Substitutions in a minibinder against a Scyliorhinus interleukin-4-like protein

The starting design is a 63-residue, three-helix minibinder: MSEILEEATEILKEEKGEEFAELFKRAVEDLIERRIKKGMSEEEADKEKSEISIEIVPDLILN

Its target is an interleukin-4-like protein from Scyliorhinus, or possibly one domain of it: MSQALKAVILLFILASVKCKFQTALKEVIQDLSEEKISCGDTMIHNVDFRMHKCANVSEVFCKAAKALGNIIHNHNCQQFNVFRMYVQTTAIGQNINCTVNEDEEVDLNTFLRGLRIFSKFVRRNSCKL

The predicted pose of the binder on its target:
Amino acid sequence: MSQALKAVILLFILASVKCKFQTALKEVIQDLSEEKISCGDTMIHNVDFRMHKCANVSEVFCKAAKALGNIIHNHNCQQFNVFRMYVQTTAIGQNINCTVNEDEEVDLNTFLRGLRIFSKFVRRNSCKL
Amino acid sequence: MSEILEEATEILKEEKGEEFAELFKRAVEDLIERRIKKGMSEEEADKEKSEISIEIVPDLILN
Repeated sequence: MSQALKAVILLFILASVKCKFQTALKEVIQDLSEEKISCGDTMIHNVDFRMHKCANVSEVFCKAAKALGNIIHNHNCQQFNVFRMYVQTTAIGQNINCTVNEDEEVDLNTFLRGLRIFSKFVRRNSCKL
Repeated sequence: MSEILEEATEILKEEKGEEFAELFKRAVEDLIERRIKKGMSEEEADKEKSEISIEIVPDLILN
């Protein structure tokens, strides 16, 4: 398949996704409540999940997706539950650019706990993207 | 529509290897199967498989 066709497919793709926020959020909360992670000690770039504001929901999920993507790309954790979480957080946070602080790290268990708490806040307060 | 997930998986296989591509495919299929059990139609499910693949694969390749 030509590189030009691949590029066209990829660009068309980036234009299309918006409608699944509430479903993805509910699934993230459920998965984080039931999840057993074997790579929980893996270090991941820190995201400040404690800033409980609706105004920053997309930014927080964008940062979470980039942090998860980093450990997936670097093969630090190749677990299905982490891939699934990466897919969901990317879908929620896709429409902005964000920057992760690469100098601060936490263990993955701590990261996921923070993500769960923030996700529950977002749902309880009916935050909008 | 499921053809886009297969194409995305082949692109990932070329760029990141077969095991990585299979994990991505399994993650997408699992999410869609869950939504079908909650009442999503097969037509909507195929569309969503395409949309998830479209969103995620460029990020996996470029980063």

Every structure and outcome here reflects a computed view of the interface, and none comes from a laboratory measurement.

The binder docks mainly through helices 2 and 3. On helix 2, F20, L23, A27 and L31 cover a largely hydrophobic patch that includes target I72, F80, F83 and V87. On helix 3, I56 and L60 lean on target Y86. Binder D30, R34 and R35 form salt bridges with target R84, D31 and E27 respectively, while binder E44 and E48 pair with target K20.

1. E to I at position 55, in helix 3, is predicted to be advantageous. The glutamate rests on target T90, whereas isoleucine meets target V17 and Q94. A nonpolar side chain is probably easier to bury here, and the gain comes even though binder E48 loses its salt bridge to target K20. This candidate becomes the incumbent, the design on which further substitutions are made.

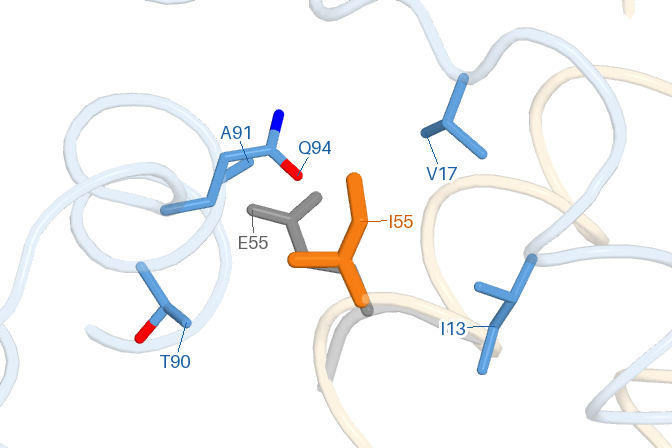
E to I at position 55 near target V17, T90 and Q94, with the old side chain gray, the new one orange and target residues blue. The close-ups each come from a single predicted structure, whose polar contacts are dashed; the text follows the consensus of the predictions, so the two can differ.

2. I to N at position 55 with I to F at position 56 ranks worse than the incumbent. Binder I55 touches target V17 and Q94, and I56 lies against target Y86, V87 and T90, but the candidate cannot be placed reliably. Added polarity at 55 or added bulk at 56 could be responsible. Both isoleucines stay.

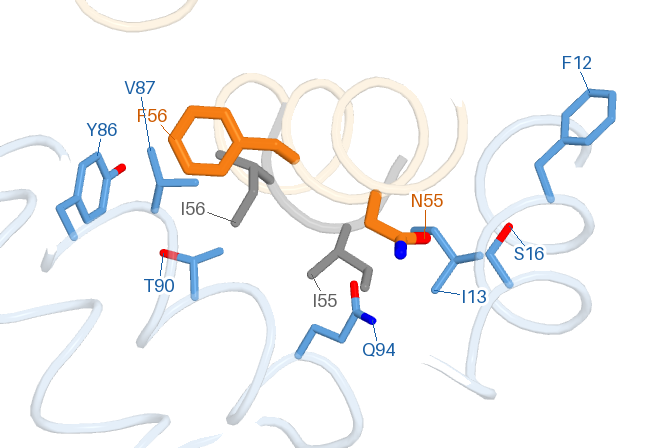
I to N at position 55 and I to F at position 56, with target Y86, V87, T90 and Q94.

3. R to K at position 34, in helix 2, is predicted to be severely damaging. Arginine lies against target E27 and pairs with target D31, close to the positive target R84. Lysine keeps the charge but yields no dependable docking, which suggests that arginine's reach or broader hydrogen bonding helps. R34 is retained.

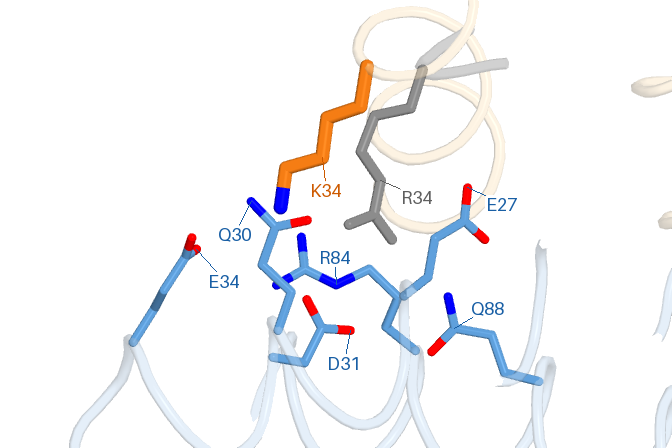
R to K at position 34 among target E27, D31 and R84.

4. With D to A at position 30 and E to W at position 44, predicted binding is reduced. The original acids, on helices 2 and 3, pair with target R84 and K20, and D30 also touches target F80. The new pose is uncertain. Neither replacement can form a salt bridge, a plausible cost that cannot be assigned to one site. The incumbent stands.

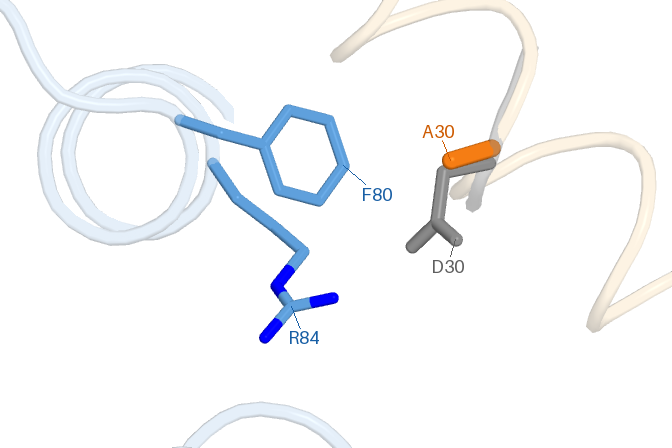
D to A at position 30 beside target F80 and R84.

5. R to K at position 35 plus I to R at position 54 scores below the incumbent. On helix 2, R35 touches target T23, pairs with target E27 and hydrogen-bonds to target Q88. On helix 3, I54 meets target F12. No trustworthy pose emerges, perhaps because lysine cannot sustain that network or because a charge suits the aromatic neighbour poorly. Neither is kept.

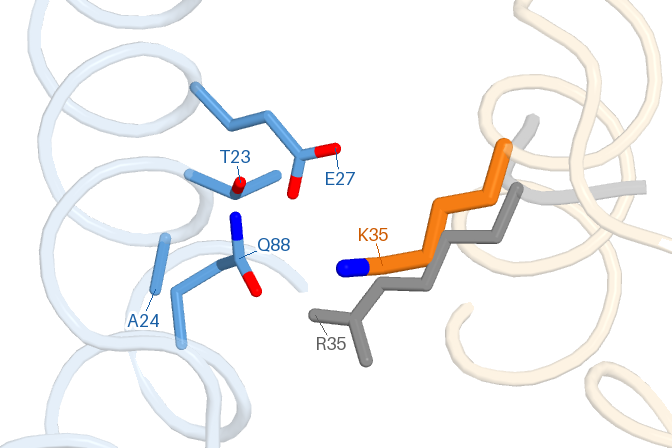
R to K at position 35 with target T23, E27 and Q88.

6. D to E at position 59 and L to F at position 60 are together expected to reduce affinity. Near the end of helix 3, D59 hydrogen-bonds to target Y86 and L60 rests against target H73 and Y86. Both replacements are larger and may crowd this region, though the modelled placement is too uncertain to tell. The pair is dropped.

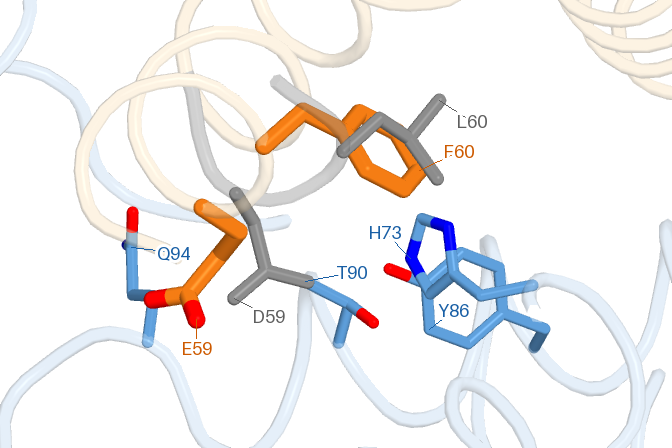
D to E at position 59 and L to F at position 60, near target H73 and Y86.

7. E to K at position 7 is predicted to be tolerated, ranking about level with the incumbent. This helix 1 site has no persistent target contact with either charge. Binder F24 picks up a contact with target V87 without evident benefit, and the incumbent is unchanged.

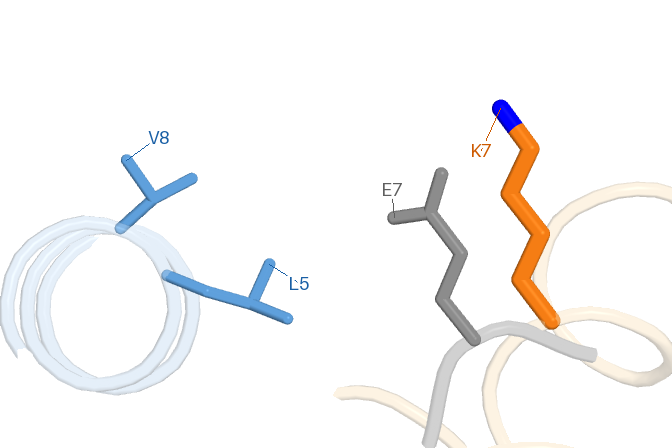
E to K at position 7, shown with target L5 and V8.

8. E to K at position 7 combined with K to G at position 38 ranks better. Position 7 still makes no lasting contact. On helix 2, K38 only grazes target Q30 and glycine has no steady partner, while binder R35 leaves target T23. Since K7 alone is neutral, G38 probably supplies the gain, alone or with K7, but the contacts do not show how. Both carry forward.

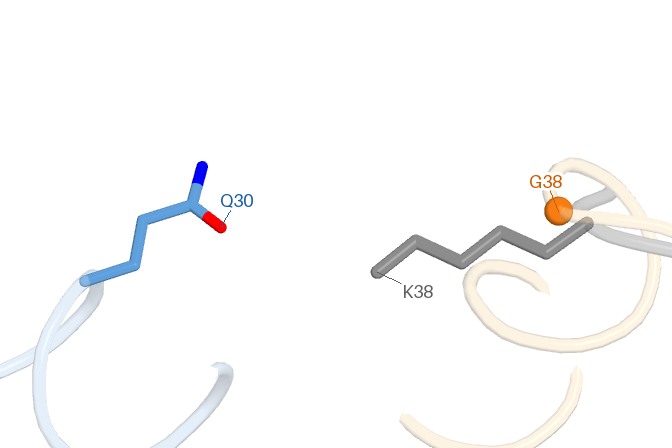
K to G at position 38 beside target Q30.

9. L to H at position 31 with R to W at position 34 scores far below the incumbent. Binder L31 nestles among target R84, V87 and Q88, and R34 pairs with target D31. The candidate has no convincing docked arrangement. A more polar residue on the hydrophobic patch, the missing positive charge, or both may explain this. Neither substitution is adopted.

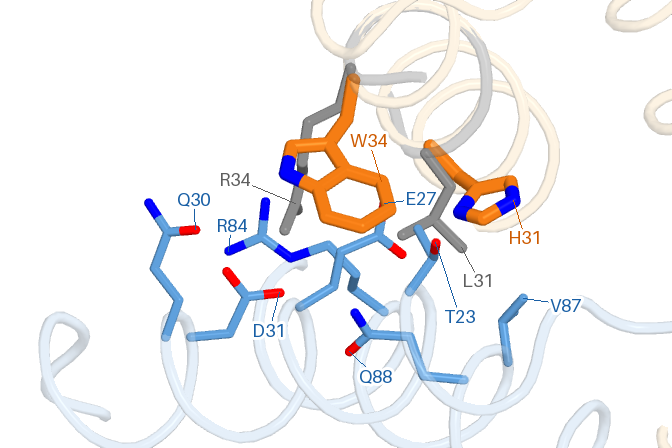
L to H at position 31 and R to W at position 34, laid onto the earlier pose near target D31, R84 and V87.

10. Predicted binding is reduced by R to I at position 26 together with E to I at position 51. Position 26, on helix 2, touches target F80 before and after, while position 51, on helix 3, loses target V17. New contacts from binder A27 to target F80, and from binder R35 to target T23 and Q88, apparently do not compensate. The incumbent remains.

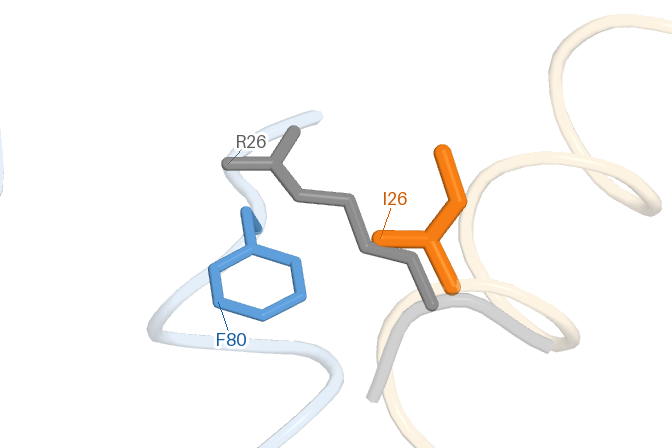
R to I at position 26 next to target F80.

11. R to F at position 26 ranks worse. Phenylalanine still meets target F80, and binder A27 and R35 gain the same contacts as in the previous candidate, so the contacts leave the decline unexplained. Both candidates remove a positive charge here, hinting that arginine offers more than packing. R26 stays.

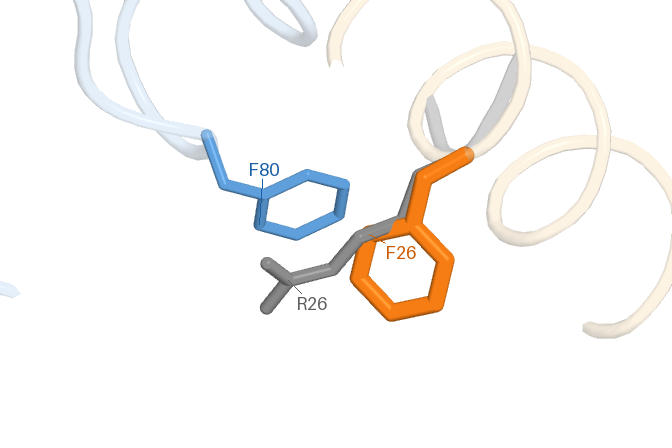
R to F at position 26 next to target F80.

12. I to E at position 61 with N to T at position 63 scores above the incumbent. Position 61, on helix 3, has no steady partner either way, and the terminal loop residue 63 gives up target H73. Elsewhere, binder A27 and I52 gain target V87 as I56 loses it, binder R35 reaches target A24, and binder A27 and L31 leave target R84. The benefit may come indirectly from this repacking. Both substitutions join the incumbent.

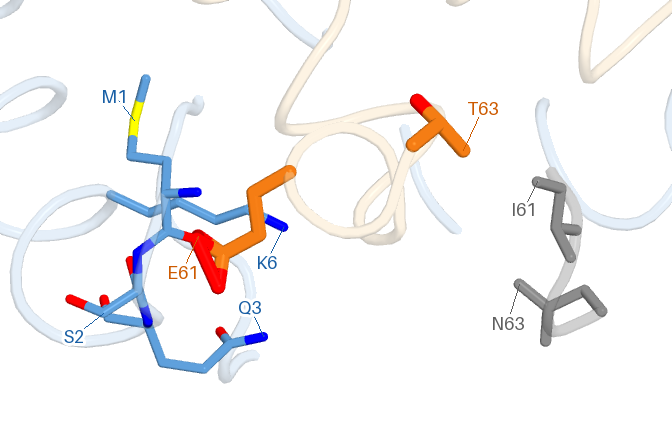
I to E at position 61 and N to T at position 63, with the old binder laid onto the new pose near target M1, S2, Q3 and K6.

13. T to N at position 63 is expected to reduce affinity sharply. The restored asparagine only brushes target H73, but the binder shifts. Its I52 loses target V87 and A91, while L31 returns to target R84 and I56 to target V87. This isolated reversal suggests that threonine favors the repacked pose despite having no steady contact itself. T63 is kept.

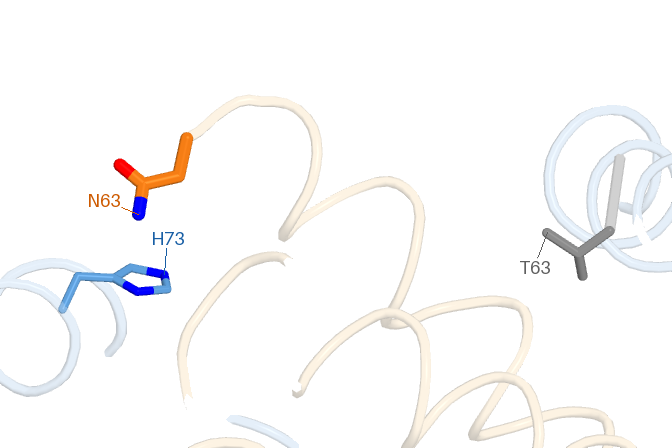
T to N at position 63 near target H73, with the old binder laid onto the new pose.

14. R to K at position 34 plus T to N at position 63 is predicted to be damaging. Here lysine preserves arginine's contacts, including the salt bridge to target D31, and position 63 stays unengaged. Binder L31 loses target Q88, and R35 loses target A24. The decline is milder than with N63 alone, for reasons the contacts do not reveal, so the cost of lysine seems to depend on context. The incumbent holds.

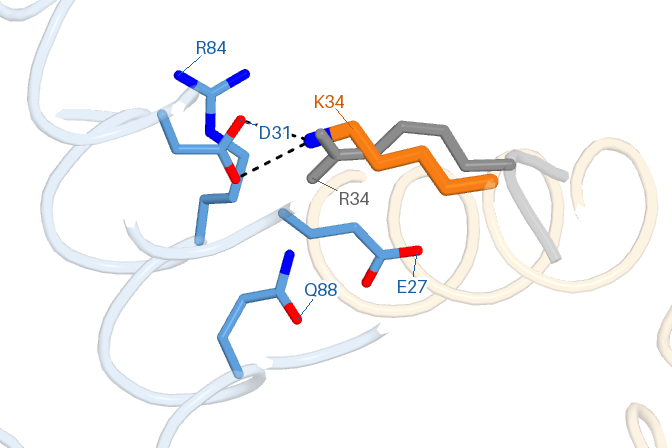
R to K at position 34 with target E27, D31, R84 and Q88.

15. With I to S at position 56 and E to I at position 61, predicted binding is greatly improved. Serine keeps target Y86 but releases target T90, and I61 lightly touches target H73. Binder D59 gains a salt bridge to target K66 and a hydrogen bond to target Y86, and L60 reaches target G69, although L31 loses target Q88. A smaller residue at 56 may let helix 3 settle closer, but neither substitution is tested alone. Both are adopted.

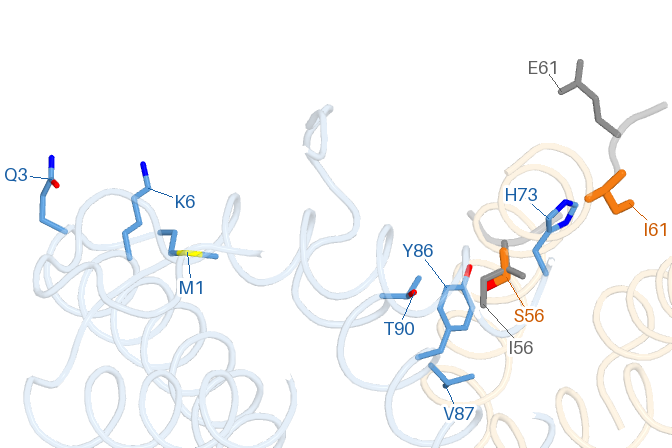
I to S at position 56 and E to I at position 61, with target H73, Y86 and T90.

16. R to N at position 35 with E to Q at position 44 ranks far worse. The original residues form salt bridges with target E27 and K20, whereas N35 merely touches target T23 and Q44 has no steady partner. Binder R34 takes up a bridge to target E27 and L31 regains target Q88, but these seem insufficient to offset the lost charges. The incumbent keeps R35 and E44.

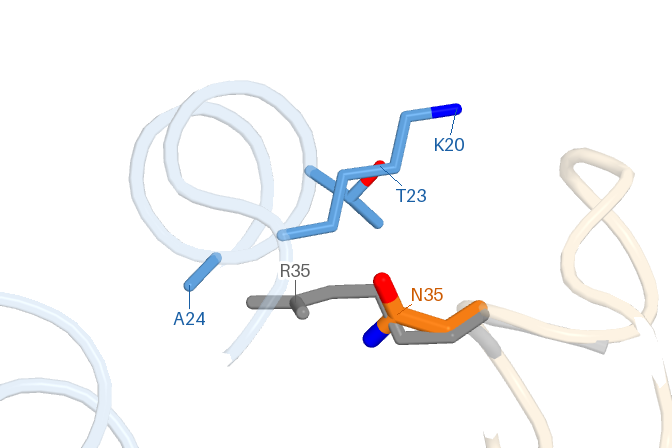
R to N at position 35 near target K20, T23 and A24, with the old binder laid onto the new pose.

Candidate 15 is the best design overall, ranking far above the start with a confidently predicted interface. It differs from the starting binder in carrying K7, G38, I55, S56 and T63.

Its sequence is: MSEILEKATEILKEEKGEEFAELFKRAVEDLIERRIKGGMSEEEADKEKSEISIISVPDLILT

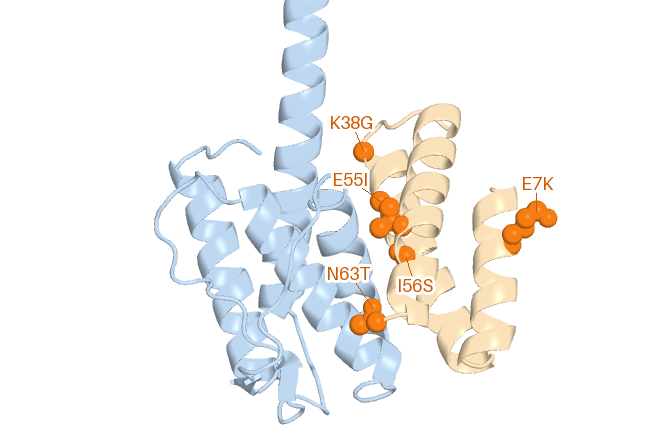
The whole final complex, with the target pale blue, the binder pale orange and side chains that differ from the start as orange spheres.

The predictions favor a hydrophobic centre bordered by complementary charges. Binder F20, L23, F24, A27, V28, L31 and I52 cover the patch around target F80, F83 and V87. At its edge, acids at binder positions 30, 44 and 59 meet target R84, K20 and K66, and arginines at 34 and 35 meet target D31 and E27. Binder K16 and the backbone of L60 hydrogen-bond to target H73.

Toward the binder's C terminus, the predictions prefer nonpolar isoleucine at 55, small serine at 56 together with isoleucine at 61, and threonine at 63, which ends up against target N70 and H73. They disfavor hydrophobic replacements for R26 and a return to asparagine at 63, and they make lysine an unreliable substitute for R34. On the evidence of paired substitutions, they also argue against removing the bridging charges, making position 31 polar, or enlarging positions 59 and 60 together.